The target was TsaE from Desulfovibrio, a protein involved in making the threonylcarbamoyladenosine modification of tRNA. The site comprised its N-terminal strand, neighboring strands, the end of a helix and the C-terminal tail.

Target sequence: MAGIVLRNLEETRRMGRWLAAHLPGSGVRALLLRGPLGSGKTTLTSVLVQALPGGDEAEVASPSFTLCNHYPTTPPILHCDLYRSPGGLPDEILDGLENPAILTVVEWAEYLPPADLPEEILDISLQACEESRLITLQARGPGATALLQSLCAQWPESDG

Starting nanobody: ELQLVESGGGLVQAGGSLTVSCAASGFTLSNYNMGWSRQAPGKERELVAYIKSSGKTGYEDTVKGRFTISRDNAKNTLYLQMNSLKPEDTAMYYCARAKAGTNVFVYWGQGTQVTVSG

Here is the predicted structure of the unmutated complex.
Amino acid sequence: MAGIVLRNLEETRRMGRWLAAHLPGSGVRALLLRGPLGSGKTTLTSVLVQALPGGDEAEVASPSFTLCNHYPTTPPILHCDLYRSPGGLPDEILDGLENPAILTVVEWAEYLPPADLPEEILDISLQACEESRLITLQARGPGATALLQSLCAQWPESDG
Amino acid sequence: ELQLVESGGGLVQAGGSLTVSCAASGFTLSNYNMGWSRQAPGKERELVAYIKSSGKTGYEDTVKGRFTISRDNAKNTLYLQMNSLKPEDTAMYYCARAKAGTNVFVYWGQGTQVTVSG
């Protein structure tokens, strides 16, 4: 469990790039994003996708009407938004979570039943604080735990 | 050696006020970025307020104007004054310390329960 203050938009972008560099090969199967509208979930996802191989041409937007969007990155990303679909996991999300070749990114994960979660997840709660974002990170599984420990060791010093 | 011990939680009516405290030991509180987080039943933990070693503060948008983080450096104690409490403020409240020179909070207390009844 860790909390991080992302001081501005550039630090949110740096977090997205850091995740792009470290999520592939980590064993993490799902990135869960929680928080209210405007908390930065889709921004973080956009930077992550665009920083992966094959992502520079992706048009990342919230998939709230389509439920899920597929991005042809390496690894491929399934980007889902549960805002309009509370309850059990739709089959498309379950198929993505069961496919080890796909990284599944779930926005509005507050609506995701805990019993349906994969073993290896990184869970990020985002809250707005003026131009800053207050994030809380929780890891489940050994790969996600090692990734979170690396993040906490490598994340830049504050300016007090 | 490093300890963060929260106290002052309890039951309060909606619209009421409550102050929680965090006694720090094993380090000088004013040398670190400090914060408060909370975890509501069935929810994930969220950072709600911080105070930098410089004394500069920040608040999550839903508590801004209602919550005040402060410290008493002589007592090595962190405070969170909570006014205009709402049922959604019901949570376990945790004191947090960042790693030296960073905004990365990895040291937590055991928490104090705040319950706001409607």

Every structure and binding effect described here was computed rather than measured. Numbering is sequential along each chain, not by an antibody scheme.

Initially, the nanobody's CDR3 lay along the target's N-terminal strand, with binder Asn103 and Phe105 making backbone hydrogen bonds to target Val5 and Gly3. Binder Val104 nestled against target Ile4, Cys152 and Trp155. The framework covered adjacent strands, while all three CDRs touched the tail.

## Mutant 1: N33T, G101L, T102Q, F105V

Taken together, N33T, G101L, T102Q and F105V were predicted to disfavor binding strongly. Binder Asn33 and Gly101 had hydrogen-bonded to target Ser158, Thr102 had grazed the tail, and Phe105 had covered target Gly3. The mutant could not be placed reliably on the target, and no single mutation could be blamed. The starting design was retained.

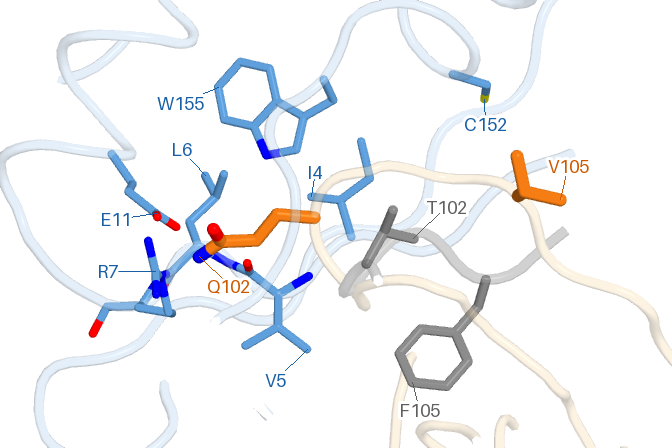
F105V and T102Q overlaid on the earlier pose near target Ile4, Val5 and Trp155, with old side chains gray, new ones orange and target residues blue. Here and below, any dashes link polar atoms that lie close in one sampled model; only those that persist from model to model count as bonds in the text.

## Mutant 2: S54I, K99Q, G101S, V106I

For the S54I, K99Q, G101S and V106I mutant, expected binding was on par with the best design so far. Binder positions 54, 99 and 101 lost hydrogen bonds to target Gly160, Cys152 and Ser158, respectively, and binder Asn33 also released Ser158. Binder Ile106 stayed against target Cys152, while binder Thr102 gained packing with target Pro156. Either that packing compensated or the lost bonds contributed little. The mutations were not kept.

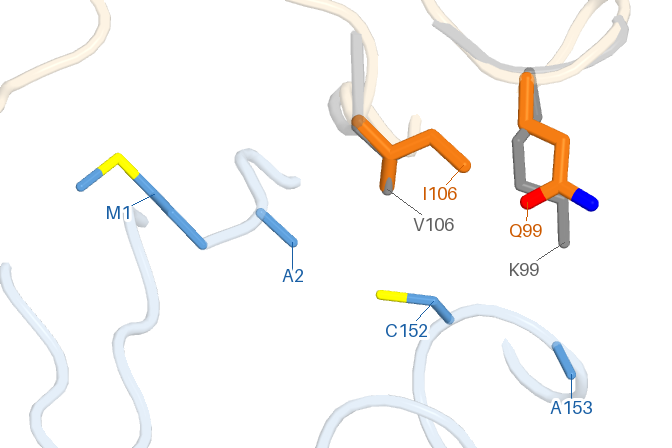
V106I and K99Q beside target Met1, Ala2, Cys152 and Ala153.

## Mutant 3: G101A

With G101A, the modelled interaction was essentially unaffected. Binder Gly101 had hydrogen-bonded to target Ser158 through its backbone, whereas alanine only brushed target Pro156 and Ser158. Bonds to a tail may be worth little, because holding a mobile segment still costs entropy. Glycine remained.

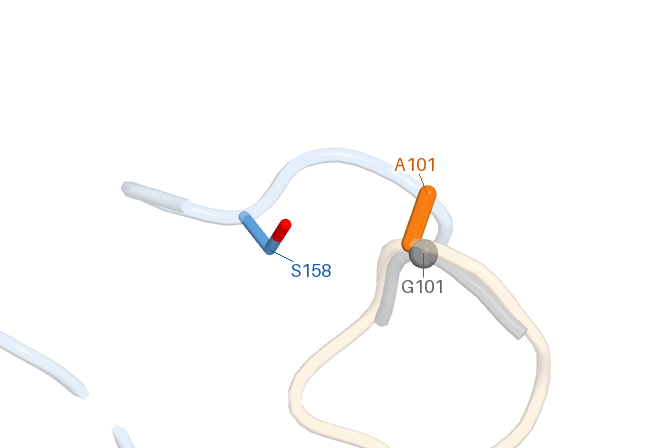
G101A beside target Ser158.

## Mutant 4: T102L

The computed effect of T102L on binding was unfavorable. Binder Thr102 had skimmed target Pro156, Glu157 and Ser158. Leucine settled against Glu157, and binder Ser54 lost its hydrogen bond to target Gly160. A hydrophobic side chain was plausibly a poor partner for an acidic residue that prefers water, and the mutation was dropped.

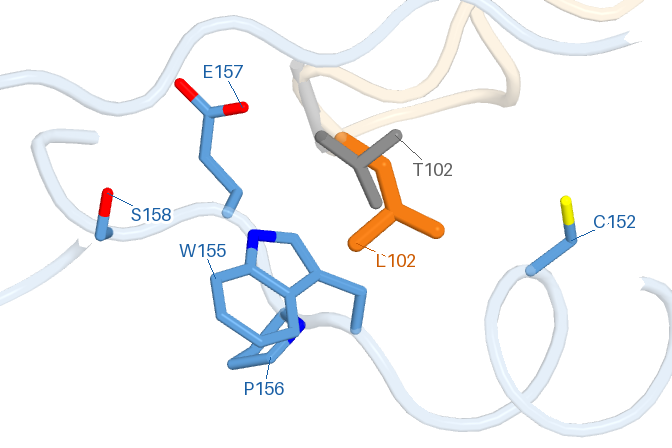
T102L near target Trp155, Pro156, Glu157 and Ser158.

## Mutant 5: S53T, N103M

The S53T and N103M mutant was expected to bind more tightly than the best design so far. In CDR2, position 53 gave up a faint contact with target Gly160, and neighboring Ser54 lost its bond to that residue. Binder Met103 preserved the backbone bond and packing with target Val5, but not the packing with target Ser158. Methionine may have suited the nonpolar valine better than asparagine did, although neither mutation was tested alone. Both were carried forward.

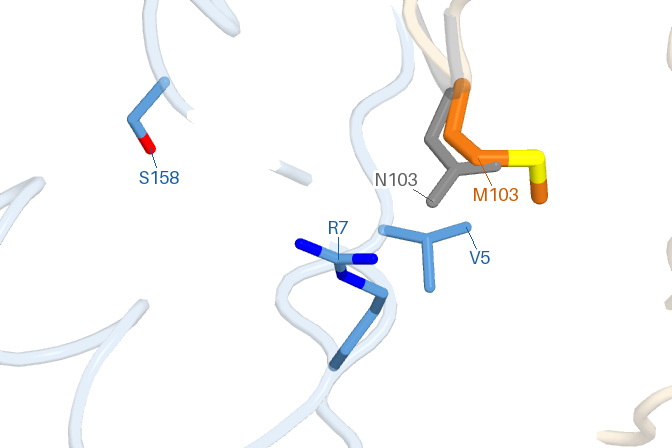
N103M beside target Val5, Arg7 and Ser158.

## Mutant 6: Y50V, K99N, F105Y, V106F

In combination, Y50V, K99N, F105Y and V106F appeared to disfavor predicted binding severely. Binder Tyr50 had rested on target Val5 and Leu134, Phe105 on target Gly3, and Lys99 and Val106 had engaged target Cys152. No dependable binding geometry emerged for the mutant. Shrinking Tyr50 could have removed hydrophobic coverage, but the other changes were equally suspect. All were discarded.

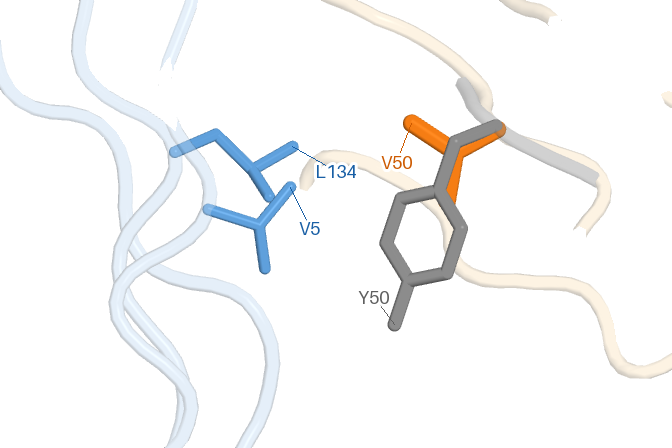
Y50V overlaid on the earlier pose beside target Val5 and Leu134.

## Mutant 7: T53A

For T53A, expected binding was weaker than that of the best design so far. Neither residue made a lasting target contact, although binder Leu47 lost its backbone hydrogen bond to target Thr136. Threonine may have supported the shape of CDR2, but local contacts did not explain the result. Thr53 stayed.

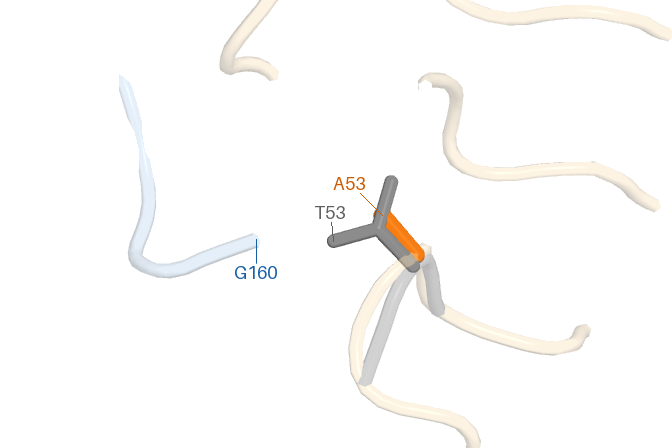
T53A near target Gly160.

## Mutant 8: V106W

The modelled interaction suffered with V106W. Binder Val106 had leaned on target Cys152, and tryptophan additionally reached target Met1, Ala2, Leu148 and Gln149. Broader contact need not mean a better fit: the bulky ring may have crowded the space between the target's N-terminus and helix. Valine was retained.

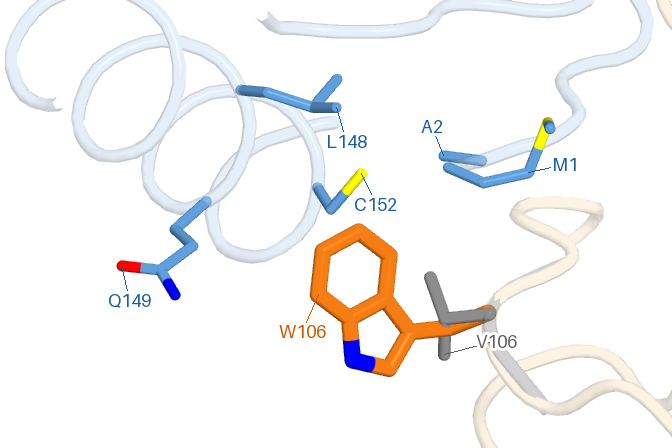
V106W among target Met1, Ala2, Leu148, Gln149 and Cys152.

## Mutant 9: Y59W

Y59W had an unfavorable predicted effect on binding. At this CDR2 position, both aromatic residues made only glancing contact with target Ala128, Cys129 and Leu134. The contacts offered no explanation, and tyrosine was kept.

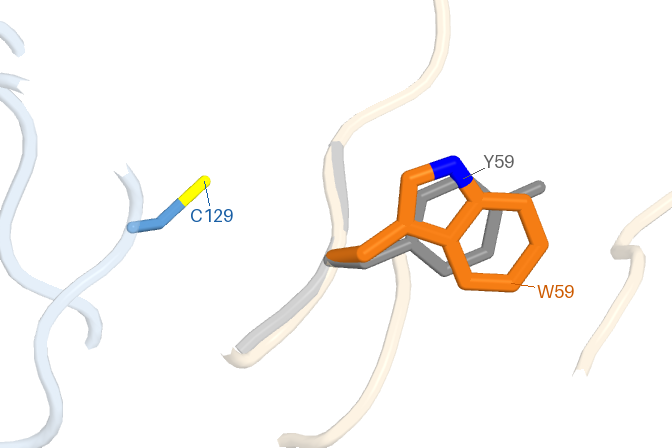
Y59W beside target Cys129.

## Mutant 10: T102S, V106G

The T102S and V106G mutant was predicted to be highly unfavorable for binding. Binder Thr102 had no persistent target contact by then, whereas Val106 sat against target Cys152. The mutant's placement was too uncertain to interpret. Glycine removes a side chain and loosens the backbone, making V106G a plausible but unproven cause. Neither mutation was adopted.

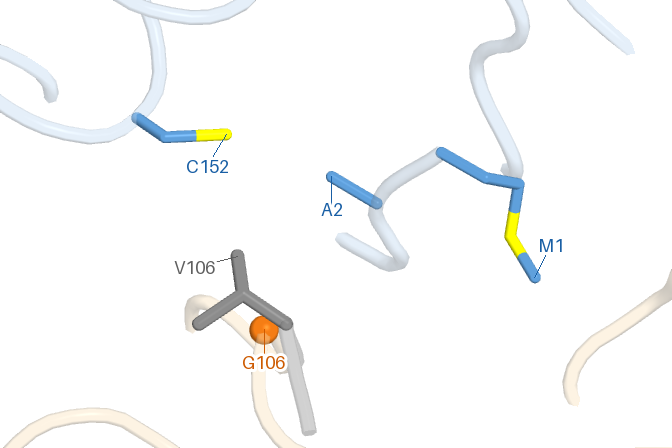
V106G near target Met1, Ala2 and Cys152.

## Mutant 11: A100K

The A100K mutant was expected to bind more tightly than the best design so far. Neither residue at this CDR3 position steadily touched the target, but binder Lys52 and Ser54 regained contact with target Gly160. The benefit was presumably indirect, perhaps through loop shape or long-range attraction to the acidic tail. Lys100 was carried forward.

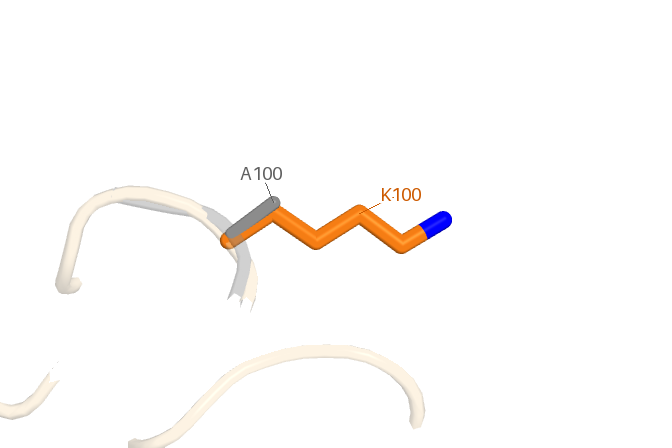
A100K, with no target residue close enough to draw.

## Mutant 12: Y50I, G101N, M103H, V106I

Taken together, Y50I, G101N, M103H and V106I appeared binding-neutral in the prediction. Binder Ile50 reached target Val5 but no longer Leu134, while binder His103 and Ile106 preserved their predecessors' contacts. Binder Asn101 and Thr102 added hydrogen bonds to target Ser158, and binder Ser54 released target Gly160. Gains and losses may have cancelled, and the set was not kept.

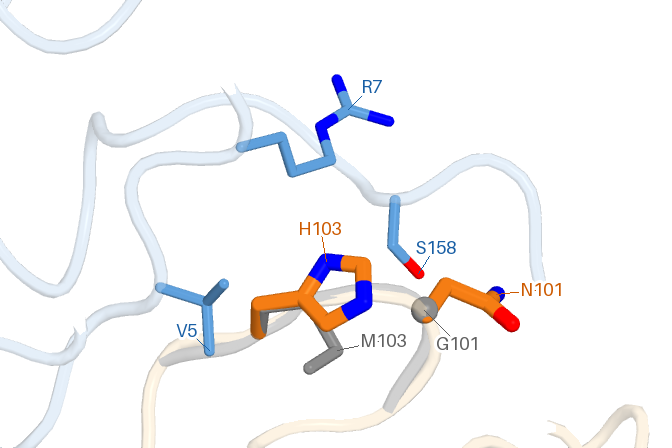
M103H and G101N beside target Val5, Arg7 and Ser158.

## Mutant 13: N33Y, Y50F, S54A, F105H

For N33Y, Y50F, S54A and F105H, expected binding was far weaker than that of the best design so far. Binder Tyr33 added packing against target Ser158, binder Phe50 kept tyrosine's partners, and binder Met103 reached target Arg7. Binder His105 gained a hydrogen bond to target Gly3, while CDR2 lost its hold on target Gly160.

These contacts hardly explained so large a drop. Polar histidine may have covered the strand less well than phenylalanine, but that change was not isolated. The set was rejected.

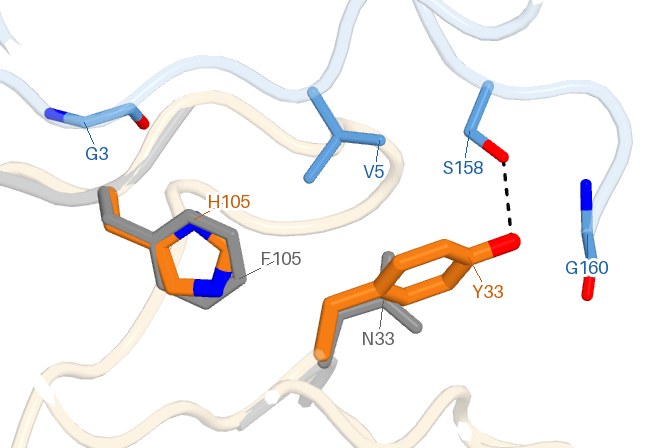
F105H and N33Y near target Gly3, Val5, Ser158 and Gly160.

## Mutant 14: V106I

V106I left the modelled interaction about the same. Binder Ile106 kept valine's contact with target Cys152 and extended to target Ala2. The space apparently accepted an extra carbon without rewarding it, so valine remained.

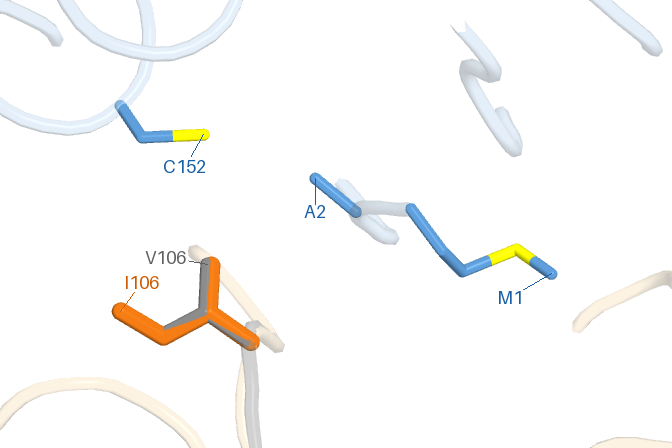
V106I beside target Met1, Ala2 and Cys152.

## Mutant 15: N31S, N33L, S54D, V106I

The computed effect of N31S, N33L, S54D and V106I on binding was favorable. Binder position 31 still lacked a steady contact, positions 33 and 54 gave up their hydrogen bonds to the tail, and Ile106 lay against target Cys152. Binder Leu47 exchanged its bond to target Thr136 for packing against target Gly3, and binder Met103 reached target Arg7.

Closer seating along the N-terminal strand may have outweighed the lost bonds. Since V106I alone was neutral, the gain probably required at least one other mutation. All four were kept.

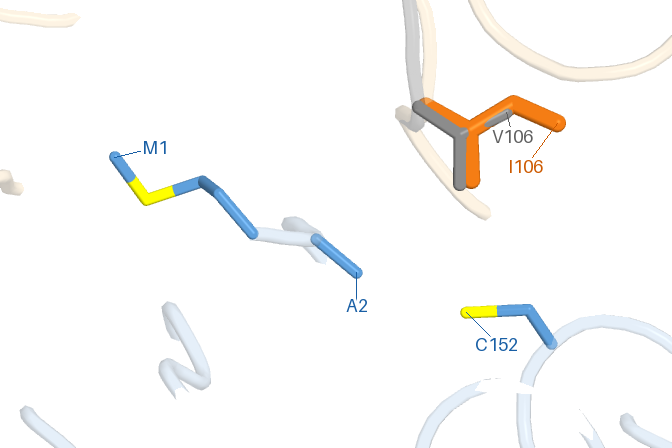
V106I with target Met1, Ala2 and Cys152.

## The resulting design

The best design overall carried N31S, N33L, S53T, S54D, A100K, N103M and V106I. It had a confidently modelled interface and was predicted to bind far better than the starting nanobody.

Final sequence: ELQLVESGGGLVQAGGSLTVSCAASGFTLSSYLMGWSRQAPGKERELVAYIKTDGKTGYEDTVKGRFTISRDNAKNTLYLQMNSLKPEDTAMYYCARAKKGTMVFIYWGQGTQVTVSG

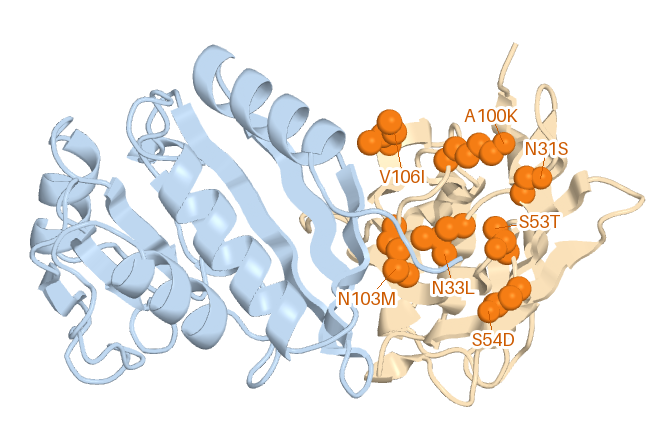
The final complex, with the target pale blue, the binder pale orange and the mutated side chains as orange spheres.

## What this target wants

The predictions favored a CDR3 whose backbone paired with target Gly3 and Val5, backed by nonpolar side chains: methionine at binder position 103, valine at 104, phenylalanine at 105, and valine or isoleucine at 106. Binder Leu47, Tyr50 and Trp108 extended this hydrophobic surface. Polar framework contacts, never mutated, joined binder Glu46, Asp61 and Lys64 to target Gln127, Ala128 and Glu130, the last through a salt bridge. Away from direct contact, binder Thr53 and Lys100 were each favored over alanine.

The predictions argued against tryptophan at binder positions 59 and 106 and leucine at 102. Every replacement of binder Phe105 also fared badly, though always alongside other mutations. Several hydrogen bonds to the target's tail appeared dispensable, suggesting that a snug fit along its N-terminal strand deserved priority.